Mutating a nanobody against a plant dynein light chain

The target is a dynein light chain from a flowering plant (Mesangiospermae), and the sequence used may be just one domain of the protein.

Target sequence: MEEKDRRLARRPPLRRTRSASAPAPAIDELHLAAIAAGLNIRPRSADMAPAMQEKAFRFARRIVDSAGDRRPSPTQIALALKKEFDSSYGLAWHCVVGKSFGSFLTHSPGGFVYFSLDGLSLLLFKTEVRPVAAK

Starting nanobody (VHH): QVQLQESGGGLVQPGGSLRLSCAASGFTFSDYAMRWYRQAPGEEREFVAFIFIIGDVTNYADSVKGRFTISRDNGKNTLYLQMNSLKPEDTAVYFCVAVTEDKRESWGQGTQVTVSS

Computed backbone of the complex, before any changes:
Amino acid sequence: MEEKDRRLARRPPLRRTRSASAPAPAIDELHLAAIAAGLNIRPRSADMAPAMQEKAFRFARRIVDSAGDRRPSPTQIALALKKEFDSSYGLAWHCVVGKSFGSFLTHSPGGFVYFSLDGLSLLLFKTEVRPVAAK
Amino acid sequence: QVQLQESGGGLVQPGGSLRLSCAASGFTFSDYAMRWYRQAPGEEREFVAFIFIIGDVTNYADSVKGRFTISRDNGKNTLYLQMNSLKPEDTAVYFCVAVTEDKRESWGQGTQVTVSS
């Protein structure tokens, strides 16, 4: 079941497919589309470099496929994606996974991807976090 | 080359506990999702438990949920299966399995668990 998309209030209009800060080359976009198709993933919306989107797609597919017959819960998938992106790109990433949800959010530039995988919607995004009262 | 060696099997009474270990070498253990499978005589191999490279992500067969706990220690390159409240139907050879990103599987030789009075 495909869920109707919800977006950040600050997201570019639907007529825009890329971050306004840097145009992605057409070859990188075709490569990403081919990767998503090969992984049976449906890209929905992004403000994120193609290489980072590829990582999200491959890692999400790996979580589900490595489990074999029993897919991990949406919360476990979200946790894994969040932890991997925190480790790879720094804090702070957040991930929502489910069959159907509404959302509005603000994200750091270049830190947003929304895609579908096996009837789930996955929303992965970055915000800026500052330490509370320095140690 | 992936090498997996199970240990910790043996004979135990119903209701007892065992802890299986799987020592891994020849690869970067922390990069592999891991599974336990078991096979009773005359039966096909059966999924028991799964743990992802992020160790908080786990899943279990319904028949063992609540009794078995899978865990990993990446610092020791070791996978564990804590088996509590063992039943005669848990009698089987238990196999450690490493899963690559491209879904290829590497299997250990297995360790025998026998639950009998």

The site on the target comprises a helical stretch bearing Phe59, Arg62, Ile63, Asp65, Ser66 and Ala67, a loop from Gly68 to Pro72, and a second helical stretch bearing Gln76, Leu79, Ala80 and Lys83. Numbering runs sequentially along each chain and follows no antibody scheme.

All structures and effects on binding here are a prediction model's estimates, and none has been measured. Every mutation is in the binder, and each variant is made from and compared with the template, meaning the best design so far.

1. Predicted status of lysine 103 to glycine, in CDR3: affinity diminished versus the template. Lys103 lies against the target's Asp65 and forms a salt bridge with it, while glycine, having no side chain, makes no lasting contact. Elsewhere, the binder's Glu101 gains a salt bridge to the target's Arg62, and its Ile54 leaves the target's Phe59. The new charge pair apparently does not cover these losses, and the starting design remains the template.

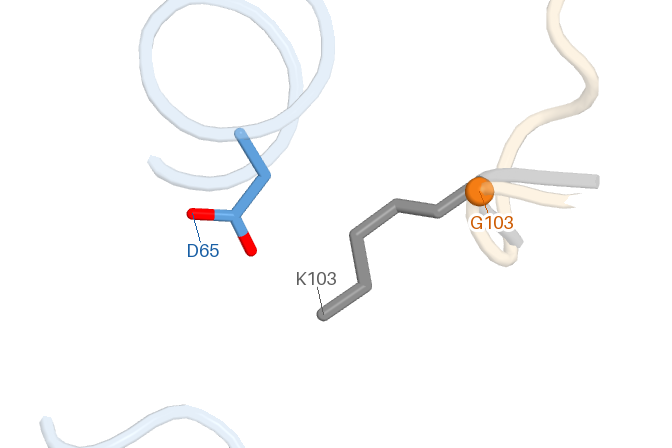
Lysine 103 to glycine beside the target's Asp65, with the old side chain in gray, the new residue in orange and the target in blue. Throughout, dashed lines are the polar contacts of just the one model drawn; the text counts only contacts that most of the models share.

2. When you put arginine 35 to histidine (CDR1) and valine 99 to threonine (CDR3) into the binder, predicted affinity falls sharply. In the template, Arg35 hydrogen-bonds to the backbone of the target's Ser66, and Val99 rests against the same residue. The variant cannot be placed reliably on the target, so its contacts are unknown. Histidine may be too short for that bond and threonine too polar for that spot, but the two effects cannot be separated. Neither is kept.

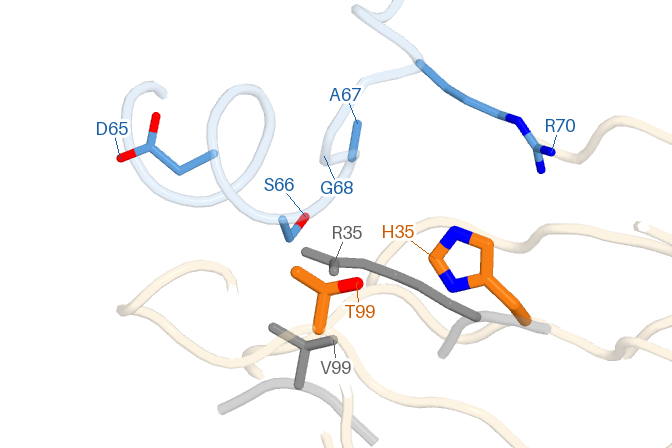
Arginine 35 to histidine and valine 99 to threonine, with target residues Asp65 to Gly68 and Arg70.

3. Once phenylalanine 50 to methionine and isoleucine 54 to valine are made in CDR2, the modelled interaction is undermined. Val54 keeps isoleucine's contacts with the target's Phe59, Ala80 and Lys83. Phe50 covers the target's Ser66 and Ala67, whereas Met50 meets Ala67 and Arg70, and the binder shifts. Its Arg35 switches from the target's Ser66 backbone to that of Ala67, its Asp31 trades a backbone hydrogen bond to the target's Arg62 for a salt bridge, and its Phe52 loses the target's Phe59. A flexible chain may seat the binder less well than a flat ring, though valine could also contribute. The template stands.

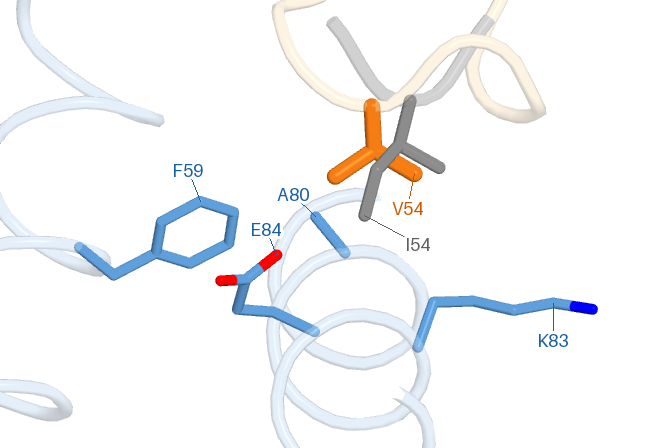
Isoleucine 54 to valine among the target's Phe59, Ala80, Lys83 and Glu84.

4. If threonine 58 to tyrosine is introduced into CDR2, binding is expected to improve. Both residues make a backbone hydrogen bond with the target's Gln76, and the ring finds no new partner. The only addition is a hydrogen bond from the binder's Arg35 to the backbone of the target's Asp65. Tyrosine may steady the local conformation, but the contacts do not clearly explain the gain. This variant becomes the template.

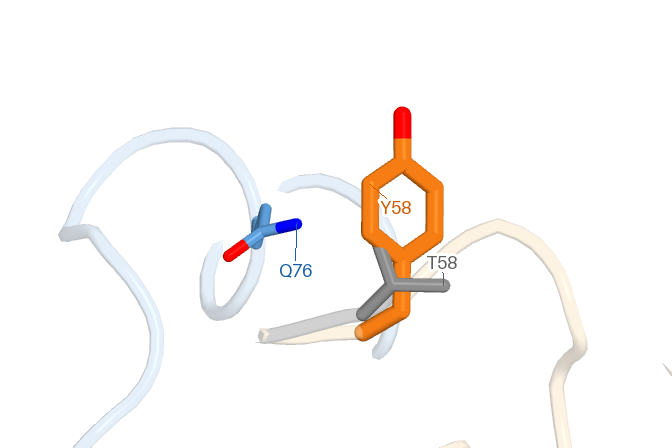
Threonine 58 to tyrosine next to the target's Gln76.

5. The pair arginine 35 to lysine and phenylalanine 50 to tyrosine appears detrimental to predicted binding. Arg35 bonds to the backbone of the target's Asp65 and Ser66, but Lys35 holds on to nothing, which suggests that positive charge cannot replace arginine's reach and branched donor group. Tyr50 keeps the ring against the target's Ser66 and Ala67 and adds hydrogen bonding to Ser66. The binder's Val57 gains the target's Ile63, but its Phe47, Phe52 and Asn59 lose contacts with the target's Arg70, Ala80 and Arg71, respectively. Both mutations are dropped.

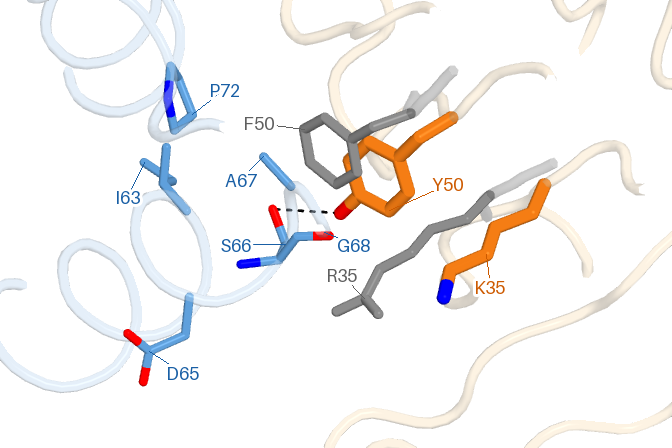
Phenylalanine 50 to tyrosine and arginine 35 to lysine, with the target's Ile63, Asp65 to Gly68 and Pro72.

6. When phenylalanine 50 to leucine and phenylalanine 52 to leucine are introduced into the template, predicted binding is greatly weakened. Phe52, also in CDR2, nestles among the target's Phe59, Arg62, Ile63, Ser66 and Ala80, and Phe50 extends this cover to Ala67. With the leucines, no trustworthy complex emerges. Leucine is still hydrophobic, so the size and flatness of one or both rings probably matter. The phenylalanines stay.

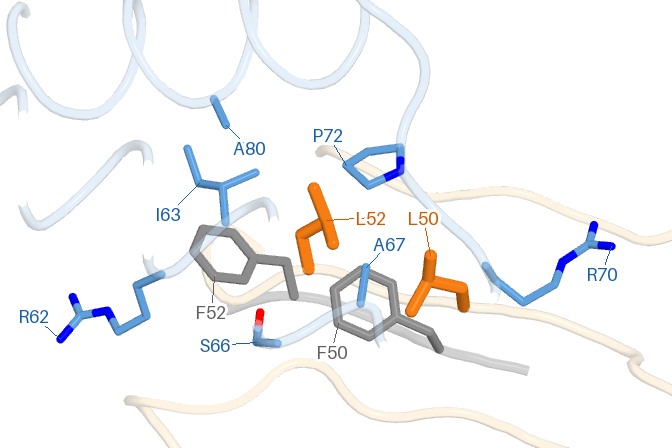
Phenylalanines 50 and 52 to leucine, near the target's Arg62, Ile63, Ser66, Ala67, Pro72 and Ala80.

7. Predicted status of aspartate 56 to glutamate (CDR2) with lysine 103 to glycine: affinity improved over the template. Glu56 keeps aspartate's contact with the target's Leu79 and salt bridge to Lys83, and adds a backbone hydrogen bond with Gln76. Gly103 again gives up the target's Asp65. The binder's Arg35 also loses the Asp65 backbone, and its Phe52 loses the target's Ala80. Since the glycine was unfavorable alone, although on an earlier template, glutamate is the likelier source of the gain. Its extra length may let it reach Lys83 while the backbone settles by Gln76. Both mutations are carried forward.

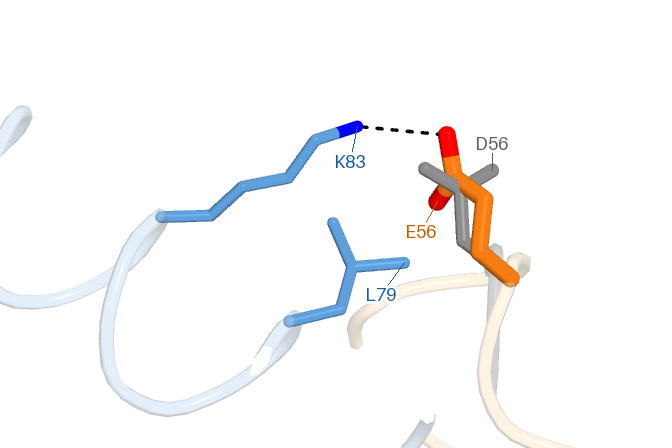
Aspartate 56 to glutamate by the target's Leu79 and Lys83.

8. When you put arginine 35 to isoleucine and phenylalanine 52 to tyrosine into the binder, computed affinity drops steeply. The binder adopts a different pose, in which neither new residue stays in touch with the target. Isoleucine cannot make arginine's side-chain hydrogen bond to the target's Ser66 backbone, and tyrosine's hydroxyl may fit poorly where Phe52 meets the target's Phe59 and Ile63. Either could dislodge the binder, and neither is retained.

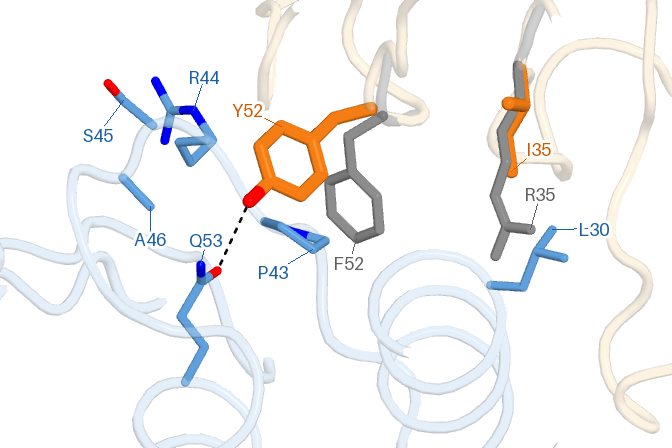
Phenylalanine 52 to tyrosine and arginine 35 to isoleucine, with the old binder laid onto the new pose by the target's Leu30, Pro43 to Ala46 and Gln53.

9. Once phenylalanine 52 to glutamine and asparagine 59 to aspartate are made in CDR2, the predicted interaction is severely undermined. The template's Asn59 leans on the target's Arg70 and hydrogen-bonds to the backbone of Arg70 and Arg71. The variant's placement is too uncertain to read. Aspartate might seem suited to arginines, but its side chain cannot donate a hydrogen bond to a backbone carbonyl. Glutamine, meanwhile, puts a polar amide where a ring covered nonpolar surface. The template is unchanged.

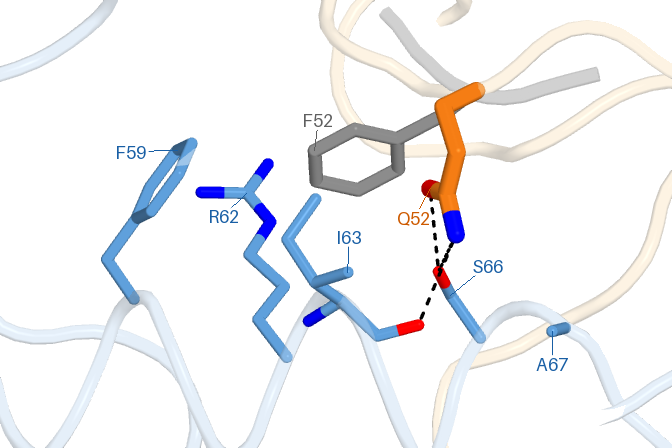
Phenylalanine 52 to glutamine, with the target's Phe59, Arg62, Ile63, Ser66 and Ala67.

10. If valine 57 to glutamate and tyrosine 58 to glutamine are introduced into CDR2, binding is expected to weaken greatly. Val57 sits against the target's Pro72 and Gln76, and Tyr58 makes its backbone bond with Gln76. The model finds no dependable arrangement for the variant. Burying a charge beside the proline is plausibly costly, and removing the tyrosine may undo its earlier benefit. Both are discarded.

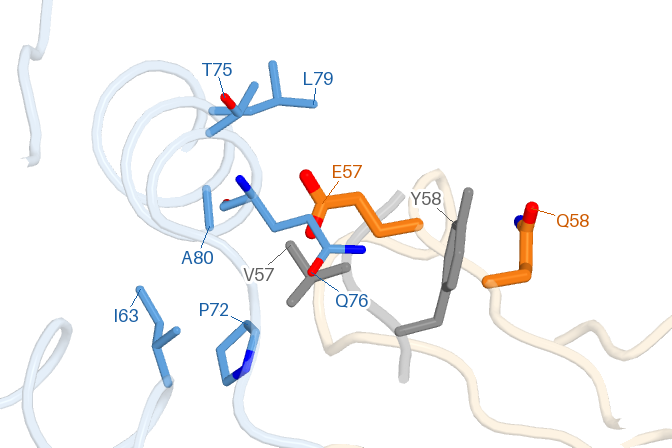
Valine 57 to glutamate and tyrosine 58 to glutamine, near the target's Ile63, Pro72, Gln76 and Ala80.

11. The pair phenylalanine 50 to valine and asparagine 59 to aspartate appears highly detrimental to predicted binding. How this variant would dock is unresolved. Valine is probably too small to cover the target's Ser66 and Ala67 as Phe50 does, and aspartate again removes the amide facing the backbone of the target's Arg70 and Arg71. Aspartate has not been tried alone, so its share is uncertain. The template stays.

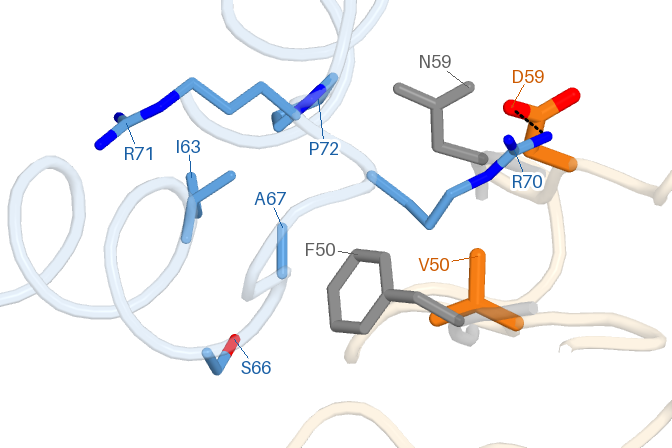
Asparagine 59 to aspartate and phenylalanine 50 to valine, with the target's Ile63, Ser66, Ala67 and Arg70 to Pro72.

12. When valine 57 to threonine is introduced into the template, predicted binding is much weaker. No credible bound structure remains, although threonine has nearly valine's shape and merely swaps a methyl for a hydroxyl. The spot against the target's Pro72 and Gln76 therefore seems to need a nonpolar group, which also fits the glutamate result in variant 10. Val57 is kept.

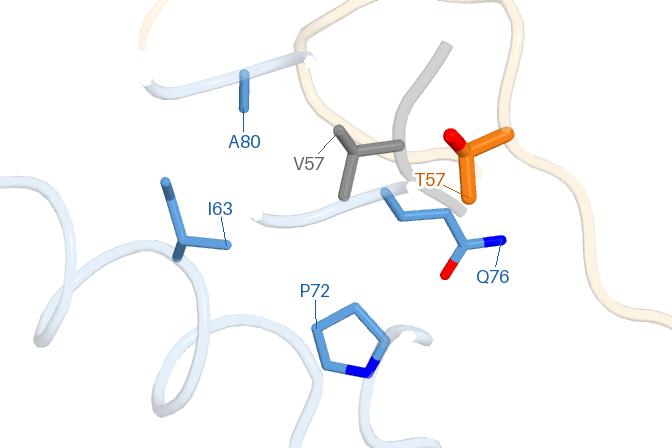
Valine 57 to threonine among the target's Ile63, Pro72, Gln76 and Ala80.

13. Predicted status of alanine 33 to lysine (CDR1) with isoleucine 53 to valine (CDR2): affinity greatly diminished versus the template. Ala33 only grazes the target's Arg62 and Ser66, while Ile53 lies against Phe59 and Arg62. The variant yields no convincing complex. A long, positive lysine could crowd the interface and repel Arg62, and valine offers less nonpolar surface, so either may be responsible. Neither goes forward.

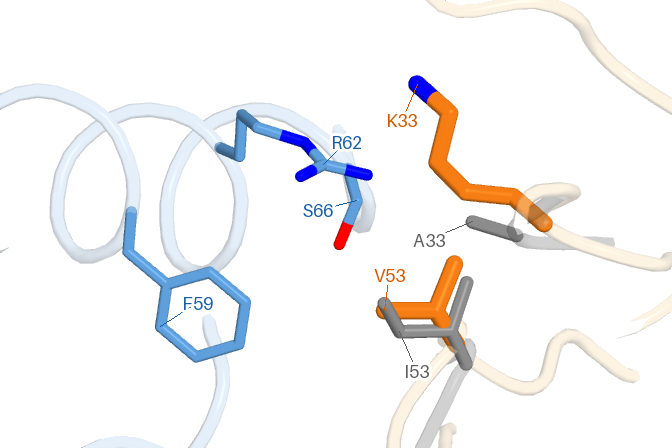
Isoleucine 53 to valine and alanine 33 to lysine, by the target's Phe59, Arg62 and Ser66.

14. When you put phenylalanine 50 to methionine and tyrosine 58 to asparagine into the binder, modelled affinity falls a long way. Asn58 merely brushes the target's Gln76, without the backbone bond. Met50 again leaves the target's Ser66 for Ala67 and Arg70, and the binder's Arg35, Asp31 and Phe52 rearrange much as in variant 3, which points to methionine as the cause of the shift. New salt bridges, from Asp31 to the target's Arg62 and from Arg35 to the target's Asp69, evidently do not compensate. The template holds.

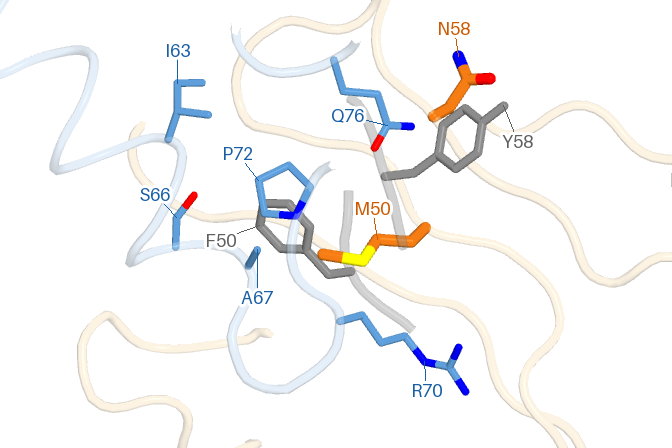
Phenylalanine 50 to methionine and tyrosine 58 to asparagine, with the target's Ile63, Ser66, Ala67, Arg70, Pro72 and Gln76.

15. Once arginine 35 to serine and asparagine 59 to lysine are made, the computed interaction is badly undermined. The model cannot settle on a binding mode. Serine probably falls short of the target's Ser66 backbone, which Arg35 reaches, and lysine brings bulk and positive charge to where Asn59 meets the target's Arg70 and Arg71. Both are set aside.

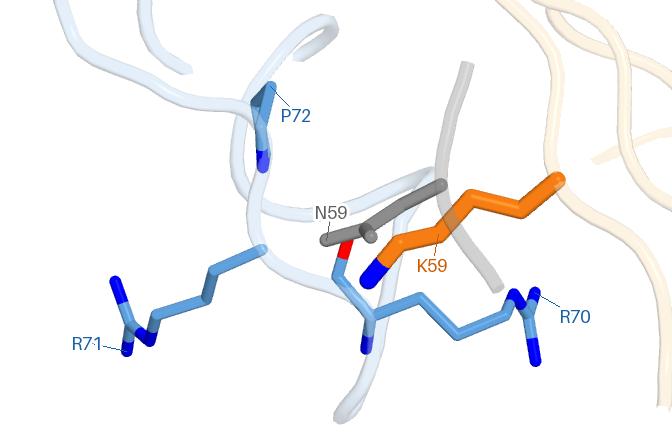
Asparagine 59 to lysine facing the target's Arg70, Arg71 and Pro72.

16. If asparagine 59 to serine and threonine 100 to aspartate (CDR3) are introduced, binding is expected to improve. Ser59 still touches the target's Arg70 and bonds to its backbone, though no longer to that of Arg71. Thr100 has no persistent partner, while Asp100 just reaches the target's Arg62. The binder's framework Tyr37 gains a hydrogen bond to the target's Asp69, and its Phe50 now meets the target's Pro72. A smaller neutral donor may let the target's loop sit closer, and aspartate may add attraction to Arg62, but neither is tested alone. Both enter the template.

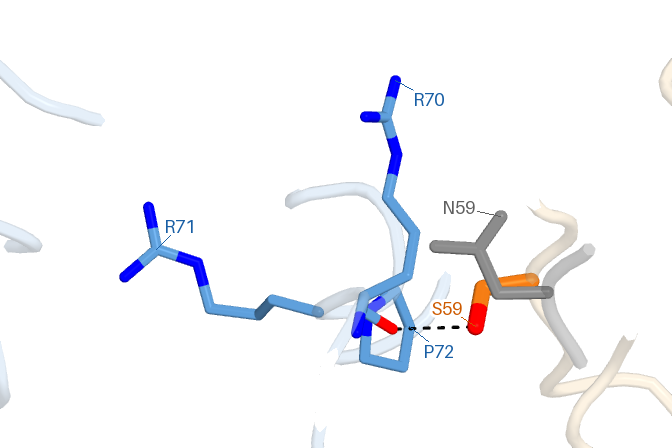
Asparagine 59 to serine facing the target's Arg70, Arg71 and Pro72.

17. The pair aspartate 31 to glutamate (CDR1) and valine 99 to isoleucine appears inconsequential for predicted binding. Glu31 keeps the backbone hydrogen bond with the target's Arg62, and Ile99 rests on the target's Ser66 as valine does. The binder's Arg35 regains the backbone of the target's Asp65, while its Tyr37 loses the target's Asp69. Both mutations preserve side-chain character, which may be why they are tolerated. The template is retained.

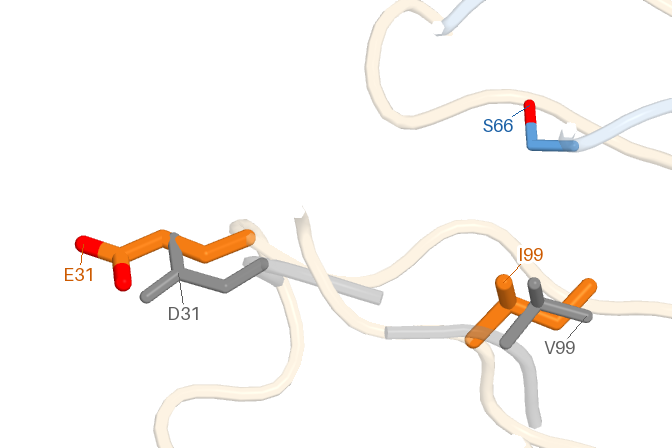
Valine 99 to isoleucine and aspartate 31 to glutamate, shown with the target's Ser66.

The best design overall is variant 16, which carries Glu56, Tyr58, Ser59, Asp100 and Gly103. It is predicted to bind far better than the starting nanobody, and its interface is modelled with confidence.

Final sequence: QVQLQESGGGLVQPGGSLRLSCAASGFTFSDYAMRWYRQAPGEEREFVAFIFIIGEVYSYADSVKGRFTISRDNGKNTLYLQMNSLKPEDTAVYFCVAVDEDGRESWGQGTQVTVSS

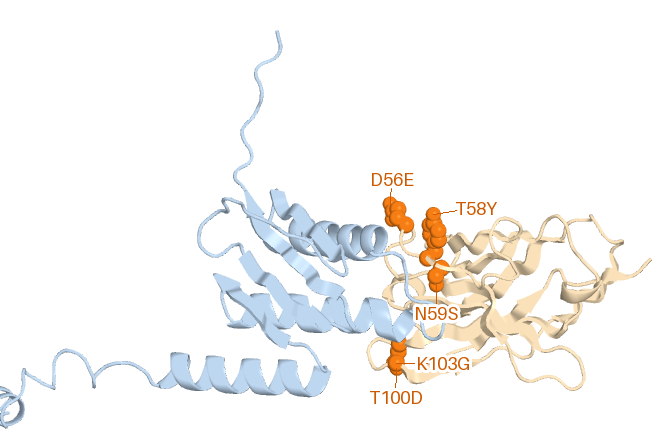
The whole final complex, with the target in pale blue, the binder in pale orange and side chains that differ from the start as orange spheres.

For this target, the predictions favor a hydrophobic CDR2 core. The binder's Phe50 and Phe52 cover the target's surface from Phe59 to Ala67, Ile53 and Ile54 meet the target's Phe59, and Val57 fits against the target's Pro72, Gln76 and Ala80. The clearest warning is against polarity at position 57. Every replacement of either phenylalanine also lowers predicted binding, though always alongside another mutation.

Around that core, the predictions favor Arg35 for reaching the target's Ser66 backbone, Glu56 opposite the target's Lys83, Tyr58 beside the target's Gln76, and a small neutral hydrogen-bond donor at 59 against the target's Arg70. The framework's Tyr37, Phe47 and Asp62 also engage the target's loop at Asp69 and Arg70. Positions 31 and 99 accept slightly larger relatives, while Asp100 and Gly103 are supported only in combination. On the evidence of paired mutations, the predictions argue against replacing Arg35, putting either charge at 59, lysine at 33 or an amide at 58, and shifting the pose for the sake of extra salt bridges.